Designing a nanobody against a Paenibacillus larvae NIPSNAP domain-containing protein

Target sequence: MYKVFIEYKILEEFCEHYMDFMKIQTEKHGITWMEGTDQPLLFVELWDNVSLEEFETMKKERKAPSHPEWGKLEGWVKGGLSKLHIWHFKVL

Starting nanobody, numbered sequentially like the target: QVQLVESGGALVQPGGSLRLSCAASGFTHKIAYIRWYRQAPGKEREWVAGMVTVDGRISYEDSVKGRFTISRDDARNTVYLQMNSLKPEDTAVYYCNVLTRKDYWGQGTQVTVSS

This is the structural model for those sequences.
């Protein structure tokens, strides 16, 4: 079983914007969506059952300002999409 | 009431230049991201350029990089797209987009590049 872990910080002034967007995305894609308890505005997404091939596509899409939905994060993420961190993990 | 008004679209010869303007008013929420999109006949609307308001970070679609420049005049609450070295492939309706909690769109301005 494979999972994708995505981590970024959200600019405080746009947190409400981001959260409205993510409520829709989490329901649509079944994302486990979390905020750091000791790190306010640090958000984590956990995606289940993502193959390596799907991950490479996802990584490209999540880093692209041109993406029709996920590109919005360029404006909300502290430092933009270049500061969105994404990894693929095998569950042991 | 939120309003976005694009202007500056015209017919121009290949190699020419145009400056598009987008006048923004009526926003009650902070603007996060300002973008230009375009839609050519029979094609999907595509992202062209974007500017993040908090730090001024700018990005461009690969096909326009080096030819187009996005800029902003805070005093006039206006966003510009300077388009140089125009090609027939740049022919499209150009749209201003402002992201707050949701997207706001202008009505578009037509750019036609033809000999």
């Amino acid at each position: 079983m494979y999972k994708v872990f995505i981590e970024y910080k959200i600019l405080e002034e746009f947190c409400e914007h981001y959260m409205d967007f993510m409520k829709i995305q989490t329901e649509k894609h079944g994302i486990t969506w979390m905020e750091g308890t000791d790190q306010p505005l640090l958000f984590v997404e956990l995606w289940d059952n993502v193959s390596l091939e799907e991950f490479e596509t996802m990584k490209k899409e999540r880093k692209a300002p041109s993406h029709p939905e996920w590109g919005k994060l360029e404006g909300w993420v502290k430092g933009g999409l270049s500061k969105l961190h994404i990894w693929h993990f095998k569950v042991l | 009431q939120v309003q976005l008004v694009e202007s500056g679209g015209a017919l121009v010869q290949p190699g020419g230049s145009l400056r598009l303007s987008c006048a923004a008013s009526g926003f009650t929420h902070k603007i996060a991201y300002i973008r230009w999109y375009r839609q050519a006949p029979g094609k999907e609307r595509e992202w062209v350029a974007g500017m993040v308001t908090v730090d001024g970070r700018i990005s461009y679609e690969d096909s326009v990089k080096g030819r187009f420049t996005i800029s902003r005049d805070d005093a006039r609450n206006t966003v510009y797209l300077q388009m140089n070295s125009l090609k027939p492939e740049d022919t499209a309706v150009y749209y201003c987009n402002v992201l707050t909690r949701k997207d706001y769109w202008g009505q578009g301005t037509q750019v036609t590049v033809s000999s």

All structures and effects on binding here are computed estimates that have not been tested by experiment.

1. Does Tyr33Gln in CDR1 give the nanobody better affinity than the starting design has? Prediction: Yes, far better affinity. Tyr33 rests against the target's Glu74 and Gly75. Gln33 keeps the Gly75 contact and hydrogen-bonds to the backbone of target Gly71 and Lys72, in a helix. Its slim, flexible amide probably suits this backbone better than a rigid ring does, outweighing the lost contact between binder Arg57 and target Gly79. This variant becomes the running best.

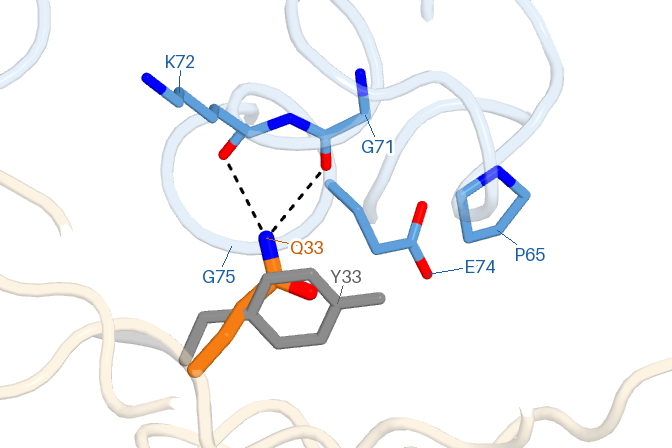
Tyr33Gln beside target Gly71, Lys72, Glu74 and Gly75, with the old side chain gray, the new one orange and target residues blue. The close-ups each come from a single predicted structure, whose polar contacts are dashed; the text goes by what most predictions agree on, which may be fewer bonds.

2. Suppose Ile58Thr were introduced into CDR2: what would happen to binding? Prediction: Probably little change at all. Neither side chain makes steady contact with the target. The neighboring binder Arg57 loses a hydrogen bond to the backbone of target Glu74, at no evident cost. Ile58 stays.

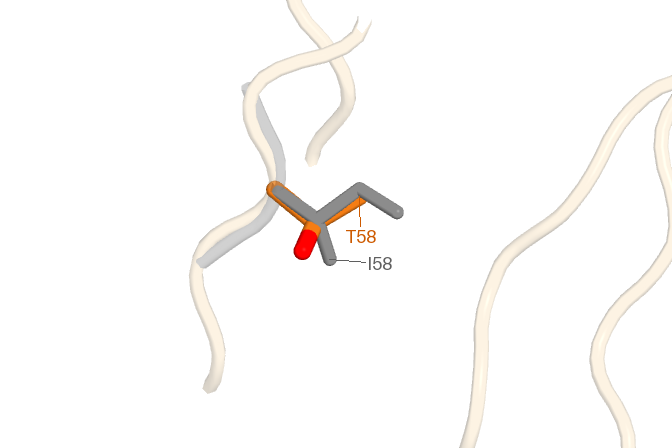
Ile58Thr, with no target residue near enough to be drawn.

3. Does binding rise after Ile34Phe in CDR1? Prediction: No, it stays about flat. Like the isoleucine it replaces, the larger phenylalanine has no lasting contact with the target, so the added ring supplies no new binding surface. The running best is unchanged.

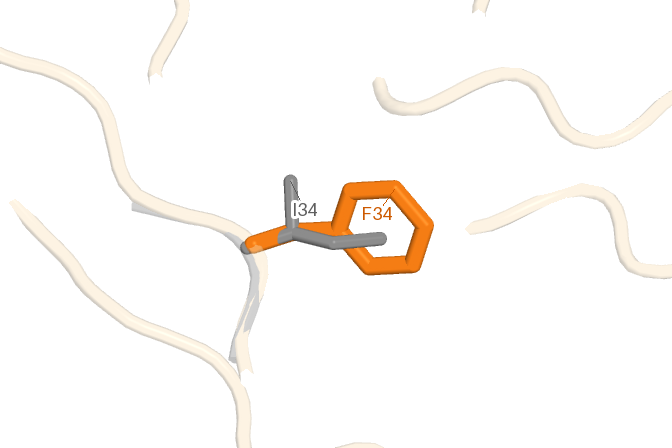
Ile34Phe, with no target residue in drawing range.

4. Val52Ser in CDR2 together with Leu99Phe in CDR3: good idea or bad idea for binding? Prediction: Bad idea; binding drops. Val52 sits against target Glu74 and Gly75, which the smaller serine only grazes. Phe99 keeps leucine's contact with target Lys72 and also meets Phe21 and Trp76. Elsewhere, binder Ala32 and Val54 gain contacts with target Gly75 and Phe14, respectively, but binder Arg35 comes close to the similarly positive Lys72. Looser packing or charge repulsion could explain the drop, though neither substitution can be singled out. Both are discarded.

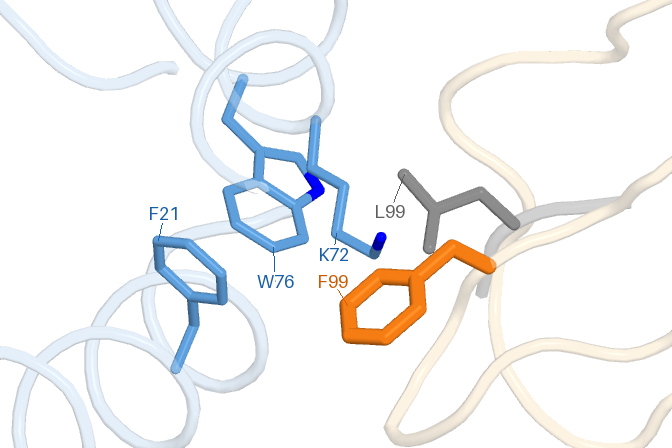
Leu99Phe with target Phe21, Lys72 and Trp76.

5. Is the Arg57Asn variant, altered in CDR2, likely to gain or lose affinity? Prediction: Likely to lose a great deal. Arg57 forms a salt bridge with target Glu74 and hydrogen-bonds to its backbone. With asparagine, the nanobody has no reliable modeled position on the target. A short, neutral side chain presumably lacks both the reach and the charge that Glu74 calls for. Arg57 is retained.

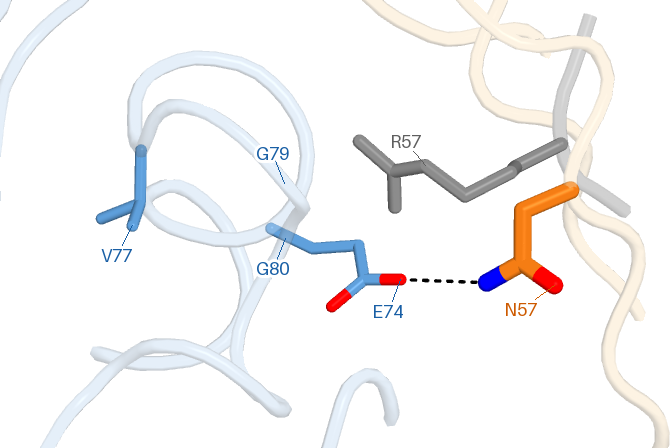
Arg57Asn near target Glu74, Val77, Gly79 and Gly80.

6. Would Gln33Ala be considered an affinity-maturing change? Prediction: No, it erodes affinity severely. Alanine's methyl group cannot make glutamine's hydrogen bonds to the backbone of target Gly71 and Lys72, and no convincing binding arrangement emerges. This suggests that the gain in round 1 comes from what glutamine supplies, beyond simply removing tyrosine's bulk. Gln33 stays.

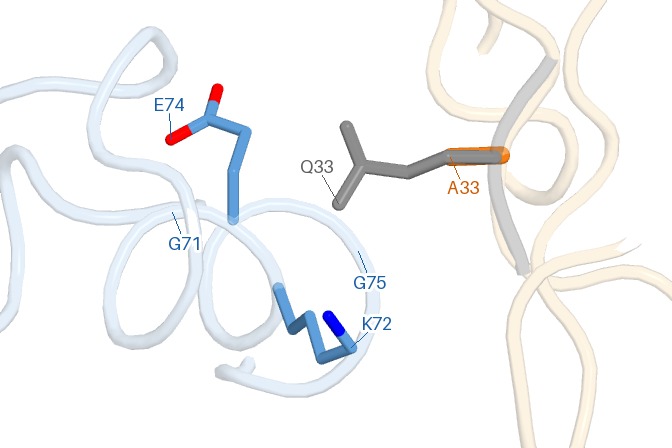
Gln33Ala beside target Gly71, Lys72, Glu74 and Gly75.

7. Do Ile34Phe and Ile58Thr together give better affinity than the running best has? Prediction: Yes, better affinity. Neither binder position steadily touches the target before or after, although binder Ser59 now meets Pro65 in a target loop. Each substitution is about neutral alone, so the pair may subtly adjust how the nanobody presents its binding face; the contacts do not establish a cause. Both are carried forward.

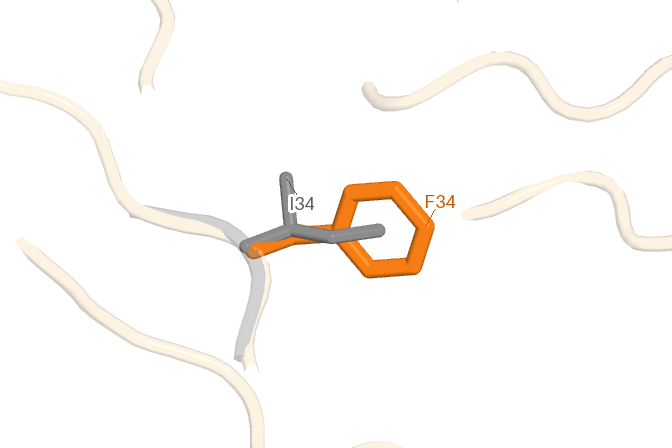
The Ile34Phe half of the pair, with no target residue close enough to show.

8. Suppose Asp103Glu were introduced into CDR3: how would binding respond? Prediction: It would likely improve. Aspartate and glutamate both form a salt bridge with target Lys72. Glutamate's extra methylene may let the charges meet with less strain, but the contacts themselves look the same. Glu103 joins the running best.

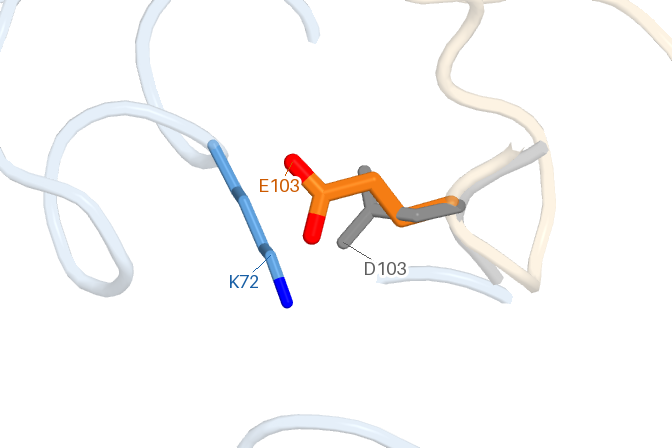
Asp103Glu with target Lys72.

9. Does binding rise after Arg101Lys in CDR3? Prediction: No, it stays roughly level. Arg101 forms salt bridges with Glu16 and Asp20 on a target helix and lies against His17. Lysine preserves all of this and fits against Glu16 as well, while binder Glu103 adds close contact with target Lys72. Either long, positive side chain appears to suit this acidic patch. The running best keeps Arg101.

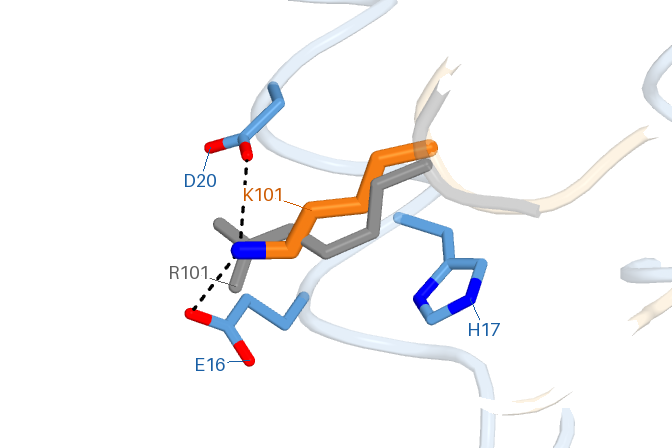
Arg101Lys with target Glu16, His17 and Asp20.

10. Val52Tyr: good idea or bad idea for binding? Prediction: Bad idea; binding drops sharply. Valine nestles against target Glu74 and Gly75, whereas the tyrosine variant cannot be placed on the target with any certainty. Glycine allows a close approach to the helix, and a large ring probably does not fit the gap that a compact valine fills. Val52 remains.

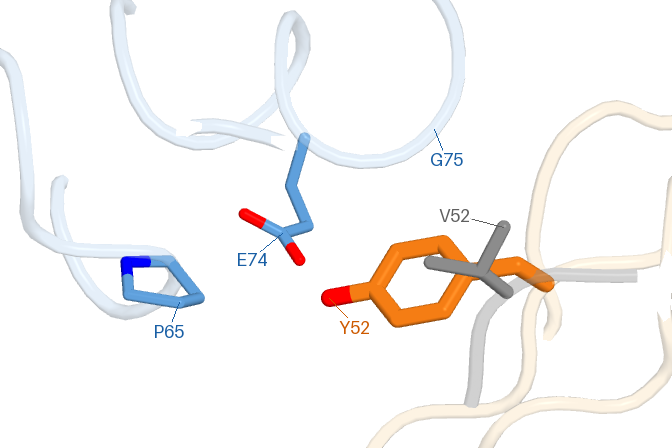
Val52Tyr near target Pro65, Glu74 and Gly75.

11. Is the Arg101Pro variant likely to gain or lose affinity? Prediction: Likely to lose heavily. Proline still touches target His17 but gives up the salt bridges to Glu16 and Asp20, and the nanobody shifts. Binder Lys30 loses its hold on target Glu13, Phe14 and His17. Binder Ile31 takes over at Glu13 and Phe14, and Gln33 gains a hydrogen bond to the backbone of target Gly75, but these evidently do not compensate. Lost charge and a more constrained CDR3 may both contribute. Proline is not kept.

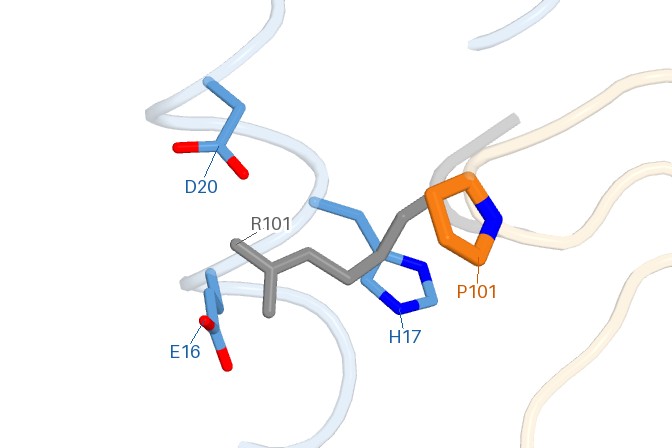
Arg101Pro with target Glu16, His17 and Asp20.

12. Would Thr100Arg combined with Arg101Tyr mature affinity? Prediction: No, it erodes affinity greatly. In the running best, Thr100 only brushes target His17 and Trp76, while Arg101 pairs with Glu16 and Asp20. The variant yields no dependable model of the complex. Moving the positive charge back one position apparently fails to replace those salt bridges, though this round cannot separate the two substitutions. Neither is adopted.

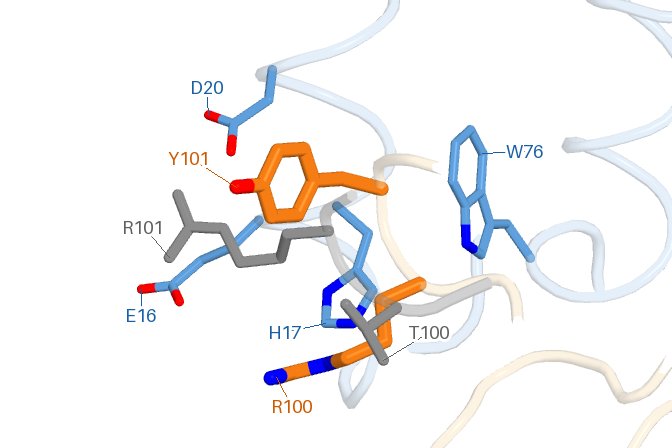
Thr100Arg and Arg101Tyr, laid onto the earlier design's pose, with target Glu16, His17, Asp20 and Trp76.

13. Does His29Asp in CDR1 give better affinity than the running best has? Prediction: Yes, better affinity. His29 touches target His17 in the starting design but has no steady contact by this stage, and aspartate has none either. The contacts leave the gain unexplained; an effect on loop shape or overall charge is possible. Asp29 is carried forward.

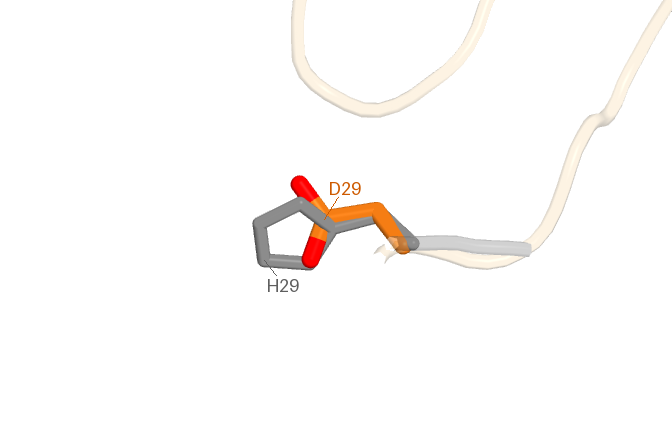
His29Asp, with no target residue near enough to appear.

14. Suppose Thr100Arg were introduced alone: what would happen to binding? Prediction: It would probably weaken greatly. Arginine, like threonine, only skims target His17 and Trp76. Binder Glu103 gains close contact with target Lys72, but binder Lys30 loses its backbone hydrogen bond to target His17, and binder Ser59 leaves target Pro65. The long, charged side chain seems to disturb the fit without finding a partner. It is costly even with Arg101 intact, so it may also contribute to the loss in round 12. Thr100 stays.

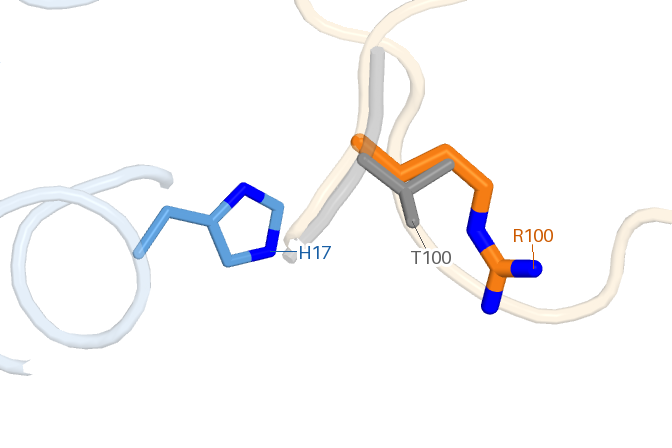
Thr100Arg beside target His17.

15. Does binding rise after Ala32Trp in CDR1? Prediction: No, it falls steeply. Ala32 lies against target Phe14, and with tryptophan no trustworthy binding position is found. Although an aromatic partner for phenylalanine is chemically plausible, this spot probably has too little room for so large a ring system. Ala32 is retained.

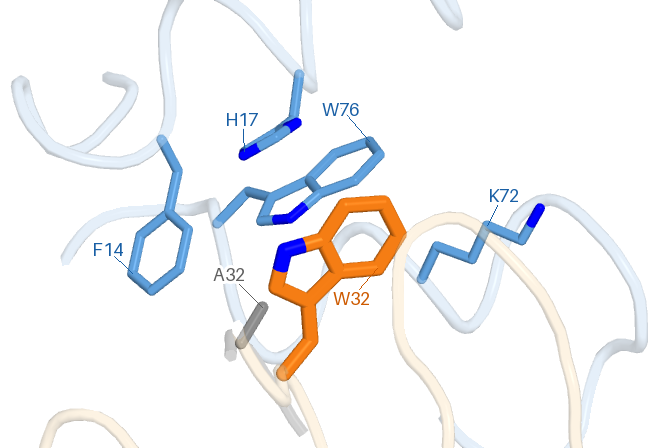
Ala32Trp among target Phe14, His17, Lys72 and Trp76.

16. Thr53Asn in CDR2: good idea or bad idea for binding? Prediction: Neither, really; binding holds about steady. Threonine's faint contact with target Phe14 disappears. Binder Gln33 and Arg101 gain contacts with target Glu74 and Glu16, respectively, while binder Val54 leaves target Leu11 and binder Glu103 loses its salt bridge to target Lys72. These changes may roughly cancel. Thr53 stays.

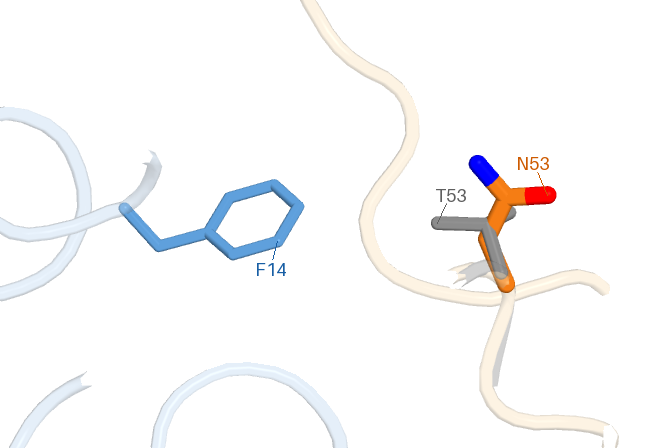
Thr53Asn near target Phe14.

The overall best is the design from round 13, carrying His29Asp, Tyr33Gln, Ile34Phe, Ile58Thr and Asp103Glu. It is predicted to bind far better than the starting nanobody, through a confidently modeled interface.

Final sequence: QVQLVESGGALVQPGGSLRLSCAASGFTDKIAQFRWYRQAPGKEREWVAGMVTVDGRTSYEDSVKGRFTISRDDARNTVYLQMNSLKPEDTAVYYCNVLTRKEYWGQGTQVTVSS

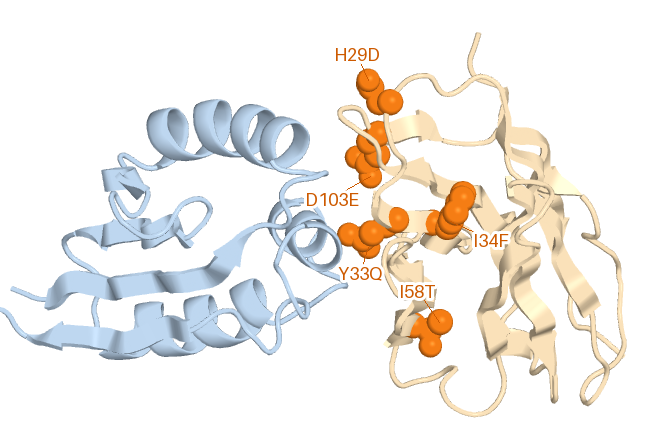
The whole final complex, with the target pale blue, the binder pale orange and the side chains that differ from the start as orange spheres.

What does this target want from a binder? The predictions favor glutamine at binder position 33, bonding to the backbone of target Gly71 and Lys72, along with well-matched charges: arginine at 57 for target Glu74, arginine or lysine at 101 for target Glu16 and Asp20, and glutamate over aspartate at 103 for target Lys72.

They also favor compact side chains where the surfaces approach closely, with binder Ala32 against target Phe14, Val52 against Glu74 and Gly75, and Thr100 beside His17. The modeled interface is completed by binder Lys30 on target Glu13, Phe14 and His17, Leu99 on Lys72 and Trp76, Val54 on Leu11, and framework Trp47 on Pro65 and Ser66, with Ser59 also on Pro65. Outside the direct contacts, Asp29 and the pairing of Phe34 with Thr58 are favored for reasons that remain unclear.

The predictions argue against large rings at binder positions 32 and 52, arginine at 100, tyrosine or alanine at 33, and giving up the long, positive side chains at 57 and 101.